# Designing a minibinder against the Obg domain of GTP-binding protein 10

The starting design is a helical minibinder of 73 residues. It rests its first two helices on a surface made mostly of loops in its target, the Obg domain of zebrafish (Danio rerio) GTP-binding protein 10. None of these binders has been made or tested, and all structures and outcomes are computed.

Target sequence: GNFVDNVRLYVRGGTGGMGLPRLGGHGGDGGDVWVVAKKDTRLKQIKDKHPDKRFIAGVGSNSSIQALRGAKGEDVEVFAPTGISVTSDHGRMLGELNREGDKLLVAKGGRGGSPQSGFLPNKGQTRNIRLDLKLI

Starting binder sequence: MKNKKLTKEEDKKISKIVFSDLVEYYKDSAEMRKKFIEFLKDEDLKDLFLEMLDENEEKFSPEIVEEYRKALQ

Modelled complex:
């Protein structure tokens, strides 16, 4: 039928940007992926708008001579209905979204390159998650 | 400021400057060069890096240049 009561998504935070050793520049952090509750949203809309069900946040900017602190990568927001639960691929409950505007971090961006990392950035968190409509 | 996107060529130039700086920074650390090589492979940046290396070969020791070339071929 047309009714969708659950959806599985691939989410990935953005990779951080590279640092610049000569000037001590820090790369920007990768963007985060969020699930955001929005009234008048249905899970089917996620599948229709994003058939591949993949959400990948923006890469953090490299450090440069013009901007020694690289910019953070763009966040991605996945709009979902109110009254859902969110579970990771390992069965861990990540949270519930009960009211419009509730926001849940589902994949954190990677840290930008810094002196402590030898100026190499980290990859963003990668997860498969499941959104389920809750039953009363 | 206007919402300005870098062209593909401008982004490549910025990346190459960072790559060149990292090659120099890691010149005395085989461990860091290995980590850098793995990063370049994981992020699908090897071709751009090798392009930078070809353009700046004279700036680096021949031994280090050969190490990167062998690892990334």
């Amino acid at each position: 039928g047309n009714f969708v009561d659950n959806v599985r998504l691939y989410v990935r935070g953005g990779t951080g940007g590279m640092g610049l050793p000569r000037l001590g520049g820090h790369g920007g952090d990768g963007g985060d992926v969020w699930v955001v509750a929005k009234k008048d949203t249905r899970l089917k809309q996620i599948k229709d708008k994003h058939p591949d069900k993949r959400f990948i946040a923006g890469v953090g900017s490299n450090s440069s001579i013009q901007a020694l602190r690289g910019a953070k990568g763009e966040d991605v927001e996945v709009f979902a209905p109110t009254g859902i639960s969110v579970t990771s691929d390992h069965g861990r409950m990540l949270g519930e979204l009960n009211r419009e505007g509730d926001k849940l971090l589902v994949a954190k961006g990677g840290r930008g390159g810094s002196p402590q990392s030898g100026f190499l950035p980290n990859k963003g968190q990668t997860r498969n998650i499941r959104l389920d409509l809750k039953l009363i | 400021m206007k919402n300005k996107k870098l062209t593909k060529e401008e982004d490549k130039k910025i990346s190459k400057i960072v790559f060149s700086d990292l090659v120099e920074y890691y010149k005395d650390s085989a461990e860091m060069r290995k980590k850098f090589i793995e990063f370049l492979k994981d992020e699908d940046l090897k071709d751009l890096f090798l392009e930078m290396l070809d353009e700046n070969e004279e700036k680096f020791s021949p031994e280090i240049v050969e190490e990167y070339r062998k690892a990334l071929q």

On binder helix 1, Val18 and Phe19 lie against target Met18, Asp21 against target Leu20 and Arg22, and Leu22 against target Pro21. Binder Tyr25 spans target Pro21 and Phe119, while binder Tyr26 hydrogen-bonds to the backbone of target Gly118.

On binder helix 2, Phe36 meets target Leu120, and Phe39 sits among target Met18, Leu120 and Pro121. Binder Asp42 forms a salt bridge with target Lys123, and binder Glu43 touches target Thr15.

Each trial makes a mutation in the best design so far, called the reference, and is compared with it.

## Trial 1: I64V

How should the I64V variant be ranked against the reference in binding the target?

Prediction: About level with the reference.

Binder position 64 is on helix 4 and has no lasting contact with the target as either isoleucine or valine. Removing one carbon away from the interface probably matters little to binding. The reference keeps Ile64.

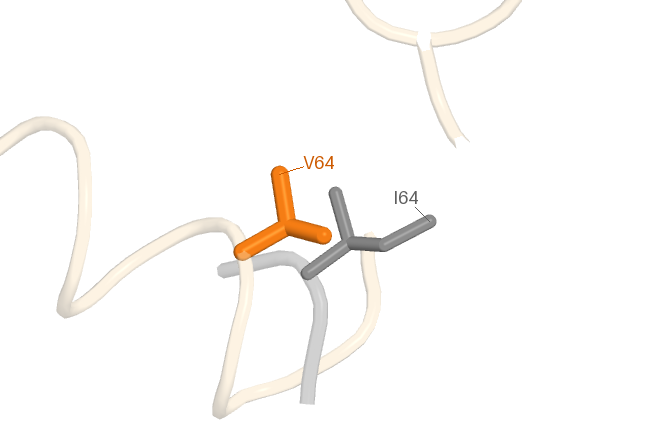
Close-up of I64V, with the old side chain gray and the new one orange; target residues are blue in close-ups, but none is near enough to appear here. Here and below, any dashes link polar atoms that lie close in one sampled model; some don't hold up in repeat predictions, and the text doesn't count them.

## Trial 2: V18F

Would one anticipate the V18F variant to bind the target less well than the reference?

Prediction: Yes, weaker binding is anticipated.

Binder Val18, on helix 1, rests against target Met18. The phenylalanine variant cannot be placed reliably on the target, so its contacts are unknown. Both side chains are hydrophobic, which suggests that the ring is too bulky for the space. Val18 stays.

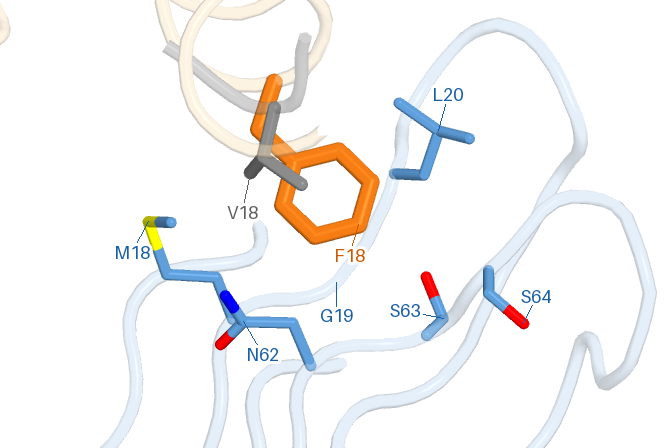
V18F beside target Met18, Gly19, Leu20 and the stretch from Asn62 to Ser64.

## Trial 3: E43K

Could E43K weaken the interaction with the target?

Prediction: Yes, it likely weakens it.

Binder Glu43, on helix 2, touches target Thr15, and with lysine there no dependable bound structure emerges. Reversing the charge near target Lys123 may turn an attraction into a repulsion, although Glu43 shows no salt bridge of its own. Glu43 is kept.

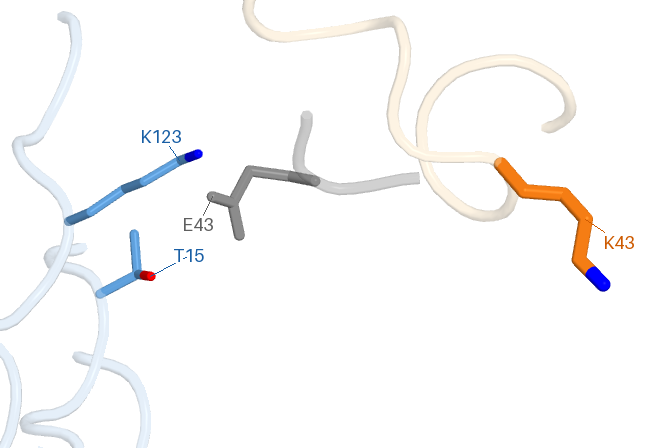
E43K overlaid on the reference's pose, with target Thr15 and Lys123.

## Trial 4: F19N

What is the verdict on F19N?

Prediction: Strongly detrimental.

Binder Phe19, on helix 1, lays its ring against target Met18, and aromatic rings generally pair well with methionine. The position of the asparagine variant on the target is uncertain. A small polar amide probably cannot replace that broad nonpolar surface, and Phe19 remains.

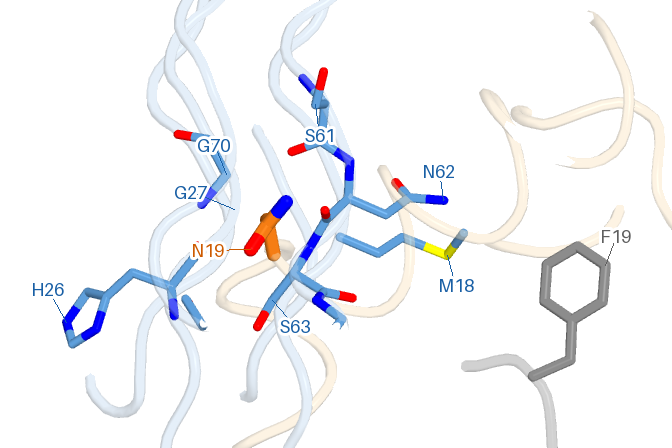
F19N overlaid on the reference's pose, among target residues including Met18 and Ser61 to Ser64.

## Trial 5: Y25M

Is binding up, down or flat after Y25M?

Prediction: Down.

Binder Tyr25, on helix 1, bridges target Pro21 and Phe119, which lie far apart in sequence. The methionine variant gives no trustworthy arrangement to inspect. A flexible chain is plausibly a poorer partner for these two rings than the flat face of tyrosine. Tyr25 stays.

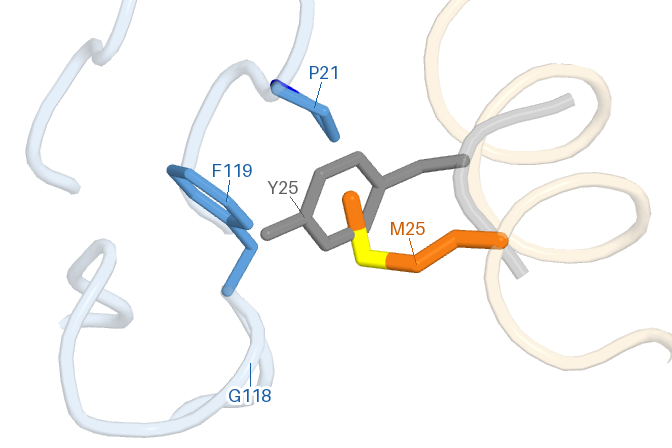
Y25M with target Pro21, Gly118 and Phe119.

## Trial 6: Y26H

Where should the Y26H variant rank against the reference in binding the target?

Prediction: Above the reference.

On binder helix 1, His26 keeps the hydrogen bond that tyrosine makes to the backbone of target Gly118, and it also presses against that glycine. Nearby, binder Leu22 now reaches target Phe119 and Leu120, and binder Tyr25 reaches Gly118, while binder Phe39 loses touch with Leu120. The shorter ring may let helix 1 settle closer to this target loop. His26 is carried forward in the new reference.

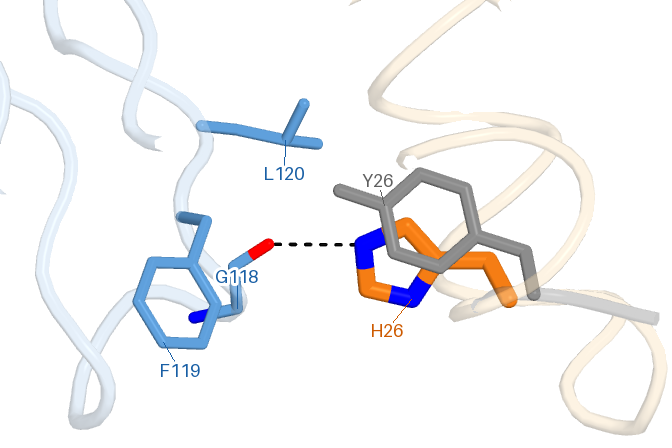
Y26H with target Gly118, Phe119 and Leu120.

## Trial 7: Y25L

Would one expect the Y25L variant to bind less well than the reference?

Prediction: Yes, much weaker binding is expected.

Binder Tyr25 now covers target Pro21, Gly118 and Phe119, whereas the leucine variant has no well-defined placement. Leucine, like methionine, is hydrophobic but has no ring, so hydrophobicity alone seems insufficient here. Tyr25 is retained.

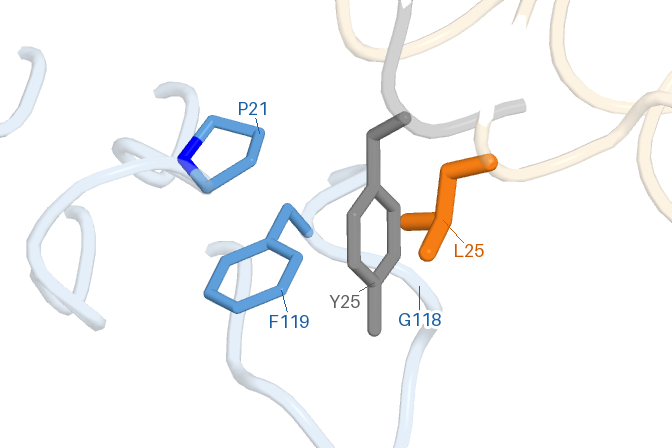
Y25L with target Pro21, Gly118 and Phe119.

## Trial 8: L22M

Could L22M weaken the binder's hold on the target?

Prediction: Yes, it probably does.

Binder Leu22, on helix 1, sits in the middle of the interface against target Met18, Pro21, Phe119 and Leu120. Methionine loses the contact with Met18 and keeps the rest. The branched tip of leucine apparently fills this hydrophobic junction better than a straight chain. Leu22 stays.

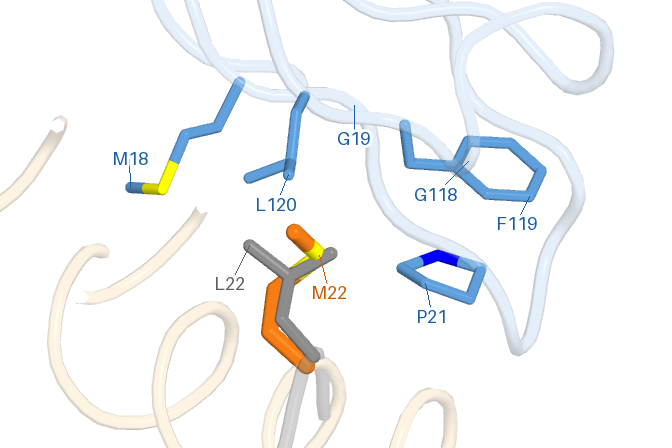
L22M among target residues including Met18, Pro21, Phe119 and Leu120.

## Trial 9: D21V

What is the verdict on D21V?

Prediction: Highly detrimental.

In the reference, Asp21 on binder helix 1 lies along target Leu20, Pro21 and Arg22 and hydrogen-bonds to the Arg22 backbone. How the valine variant sits is unresolved. Its side chain cannot form a hydrogen bond, however, which is a likely reason for the drop. Asp21 is kept.

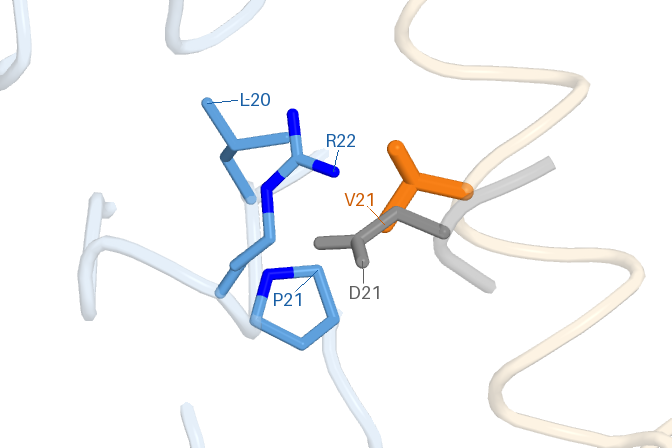
D21V with target Leu20, Pro21 and Arg22.

## Trial 10: M32Q

Does binding go up, go down or stay flat after M32Q?

Prediction: Sharply down.

Binder Met32, on helix 2, leans on target Leu120 in the reference. The glutamine variant yields no reliable model of the complex. The two side chains are similar in length, so the cost probably comes from putting a polar amide in a nonpolar setting. Met32 remains.

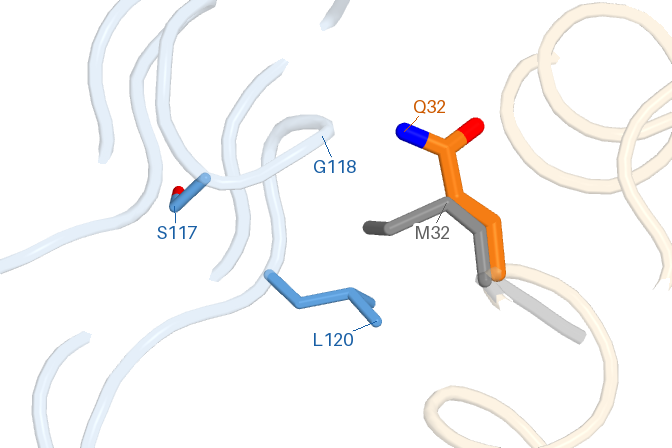
M32Q with target Ser117, Gly118 and Leu120.

## Trial 11: I14L

How should the I14L variant rank against the reference in binding?

Prediction: Above the reference.

Binder Ile14, on helix 1, only grazes target Ser64. Leucine makes fuller contact with Ser64 and also meets target Ile65. The two side chains have the same atoms, but leucine branches farther from the backbone, which may bring more of its bulk to this loop. Leu14 joins His26 in the new reference.

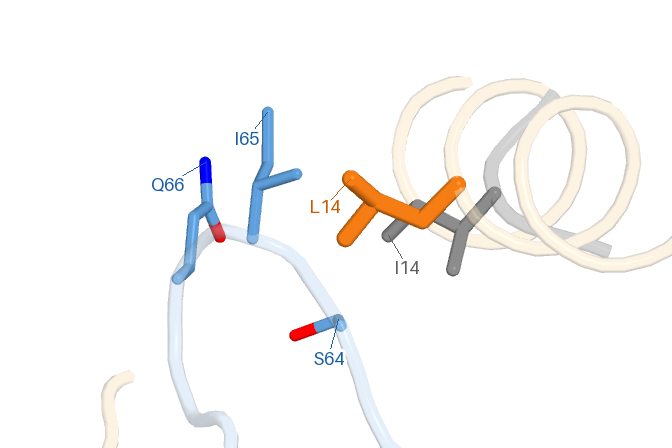
I14L with target Ser64, Ile65 and Gln66.

## Trial 12: H26Y

Would one anticipate the H26Y variant to bind less well than the reference?

Prediction: Yes, far weaker binding is anticipated.

The restored tyrosine still hydrogen-bonds to the backbone of target Gly118 but no longer nestles against it. Binder Leu22 loses target Phe119 and Leu120, and binder Tyr25 loses Gly118. New contacts from binder Met32 to Gly118 and binder Phe39 to Leu120 do not appear to compensate. This largely mirrors Y26H and suggests that histidine's advantage is the closer fit around the hydrogen bond. His26 stays.

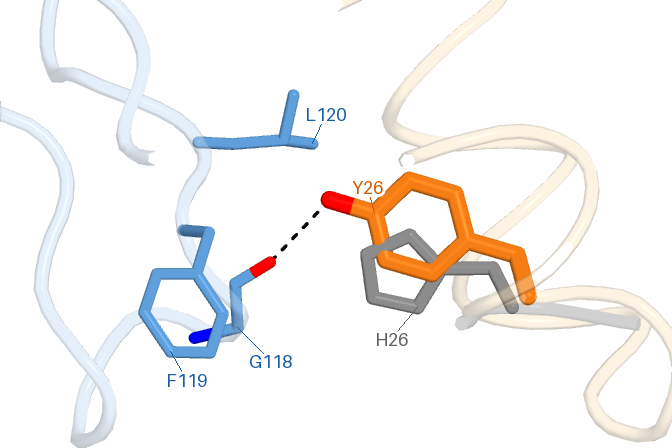
H26Y with target Gly118, Phe119 and Leu120.

## Trial 13: D42Q

Could D42Q weaken the interaction with the target?

Prediction: Yes, a weaker interaction is likely.

Binder Asp42, on helix 2, sits against target Lys123 and forms a salt bridge with it. Neutral glutamine loses the bridge and only brushes the lysine, suggesting that the negative charge matters here. Asp42 is retained.

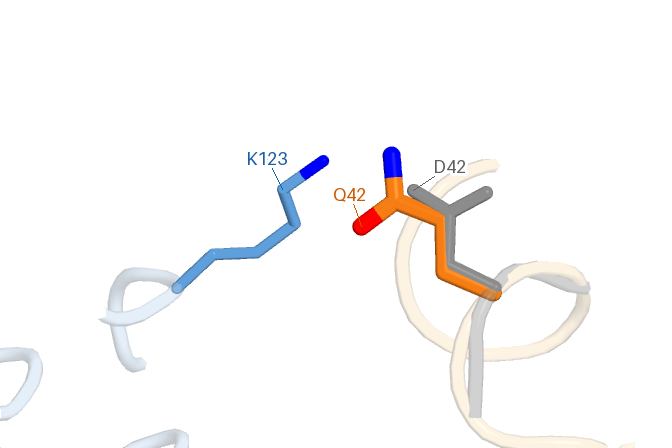
D42Q with target Lys123.

## Trial 14: Y25E

What is the verdict on Y25E?

Prediction: Severely detrimental.

Glutamate at binder position 25 still reaches target Pro21 and Phe119 but loses tyrosine's contact with Gly118. Binder His26 trades its packing against Gly118 for target Leu120, and binder Leu22 loses Leu120. A charge probably suits this nonpolar patch poorly, but what glutamate shares with methionine and leucine is the lack of an aromatic ring. Tyr25 stays.

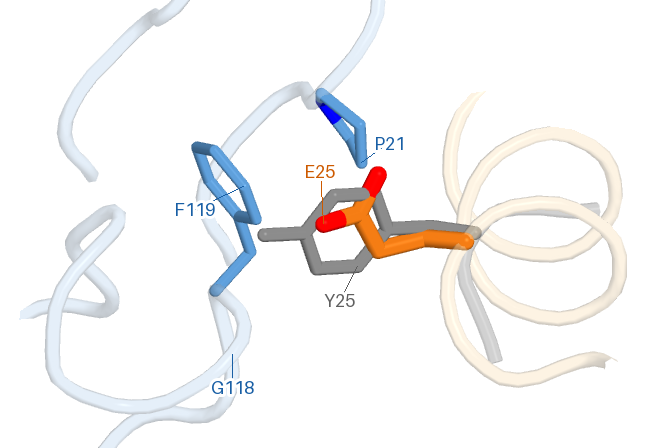
Y25E with target Pro21, Gly118 and Phe119.

## Trial 15: F39L

Is binding up, down or flat after F39L?

Prediction: Sharply up.

On binder helix 2, Leu39 touches target Met18 and Pro121, just as phenylalanine does. The new contact is one helical turn away, where binder Phe36 now meets Met18. A smaller side chain may make room for that neighbor, though the contacts alone do not explain so large a gain. Leu39 is carried forward with Leu14 and His26.

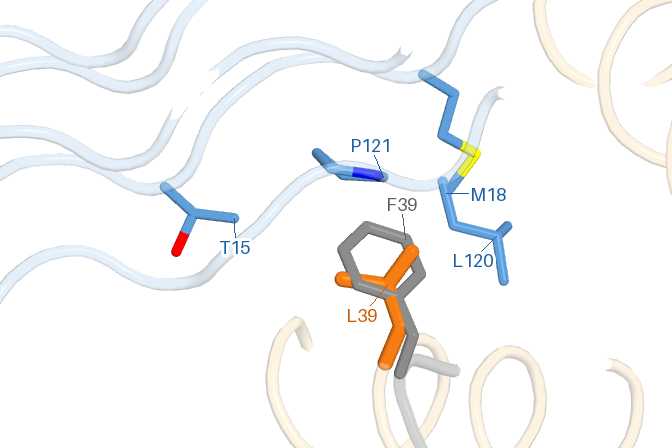
F39L with target Thr15, Met18, Leu120 and Pro121.

## Trial 16: D21W

Where should the D21W variant rank against the reference in binding?

Prediction: Far below the reference.

Tryptophan at binder position 21 still touches target Leu20 and Arg22, but it loses aspartate's contact with Pro21 and its hydrogen bond to the Arg22 backbone. Binder Leu14 also parts from target Ser64. Small and large hydrophobic replacements both fare badly, which points to the hydrogen bond as the important feature. Asp21 is kept.

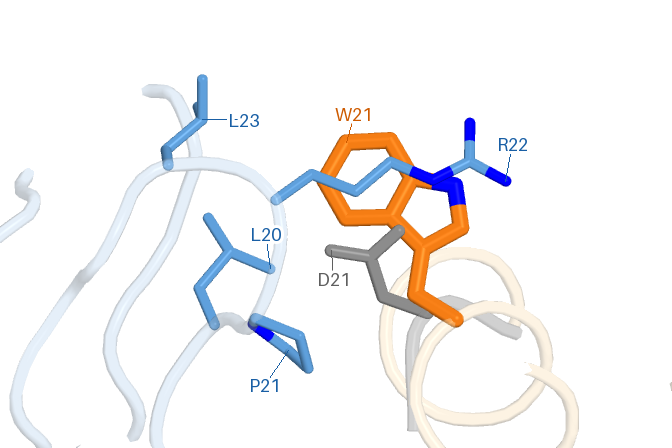
D21W with target Leu20, Pro21, Arg22 and Leu23.

## The final design: I14L, Y26H and F39L

The best design overall carries I14L, Y26H and F39L. It is predicted to bind far better than the starting design, and its interface is modelled with confidence.

Final binder sequence: MKNKKLTKEEDKKLSKIVFSDLVEYHKDSAEMRKKFIELLKDEDLKDLFLEMLDENEEKFSPEIVEEYRKALQ

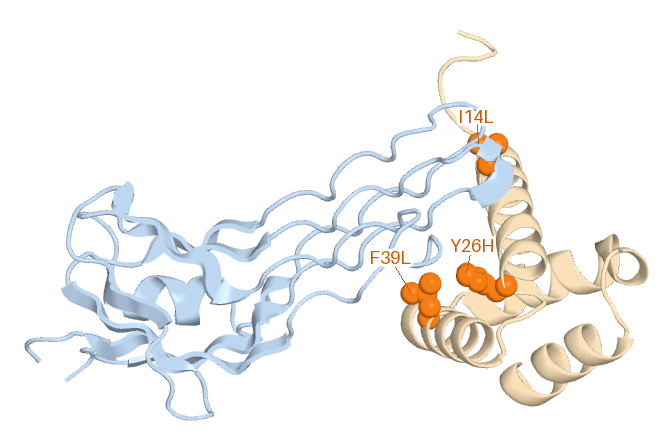
The whole final complex, with the target pale blue, the binder pale orange and the side chains that differ from the start as orange spheres.

## What does this target want from a binder?

The predictions favor a closely fitted hydrophobic center over target Met18, Pro21 and the loop from Gly118 to Pro121. The binder supplies it with a small Val18, aromatic Phe19 and Tyr25, branched Leu22 and Leu39, and nonpolar Met32. Binder Phe36 also lies there, though no trial varies it. At the edge, binder Leu14 extends the contact to target Ser64 and Ile65.

Around that center, the predictions favor polar side chains with specific partners: binder Asp21 for the backbone of target Arg22, binder His26 for the backbone of target Gly118, and binder Asp42 for target Lys123. Binder Glu43, which hydrogen-bonds to target Thr15 in the final model, is preferred to lysine.

They argue against larger rings at binder positions 18, 26 and 39, a straight chain at 22, polar amides at 19 and 32, loss of the ring at 25, and loss of the acidic side chains at 21, 42 and 43. Each predicted gain comes from a side chain of equal or smaller size, which suggests that this surface rewards fit more than bulk.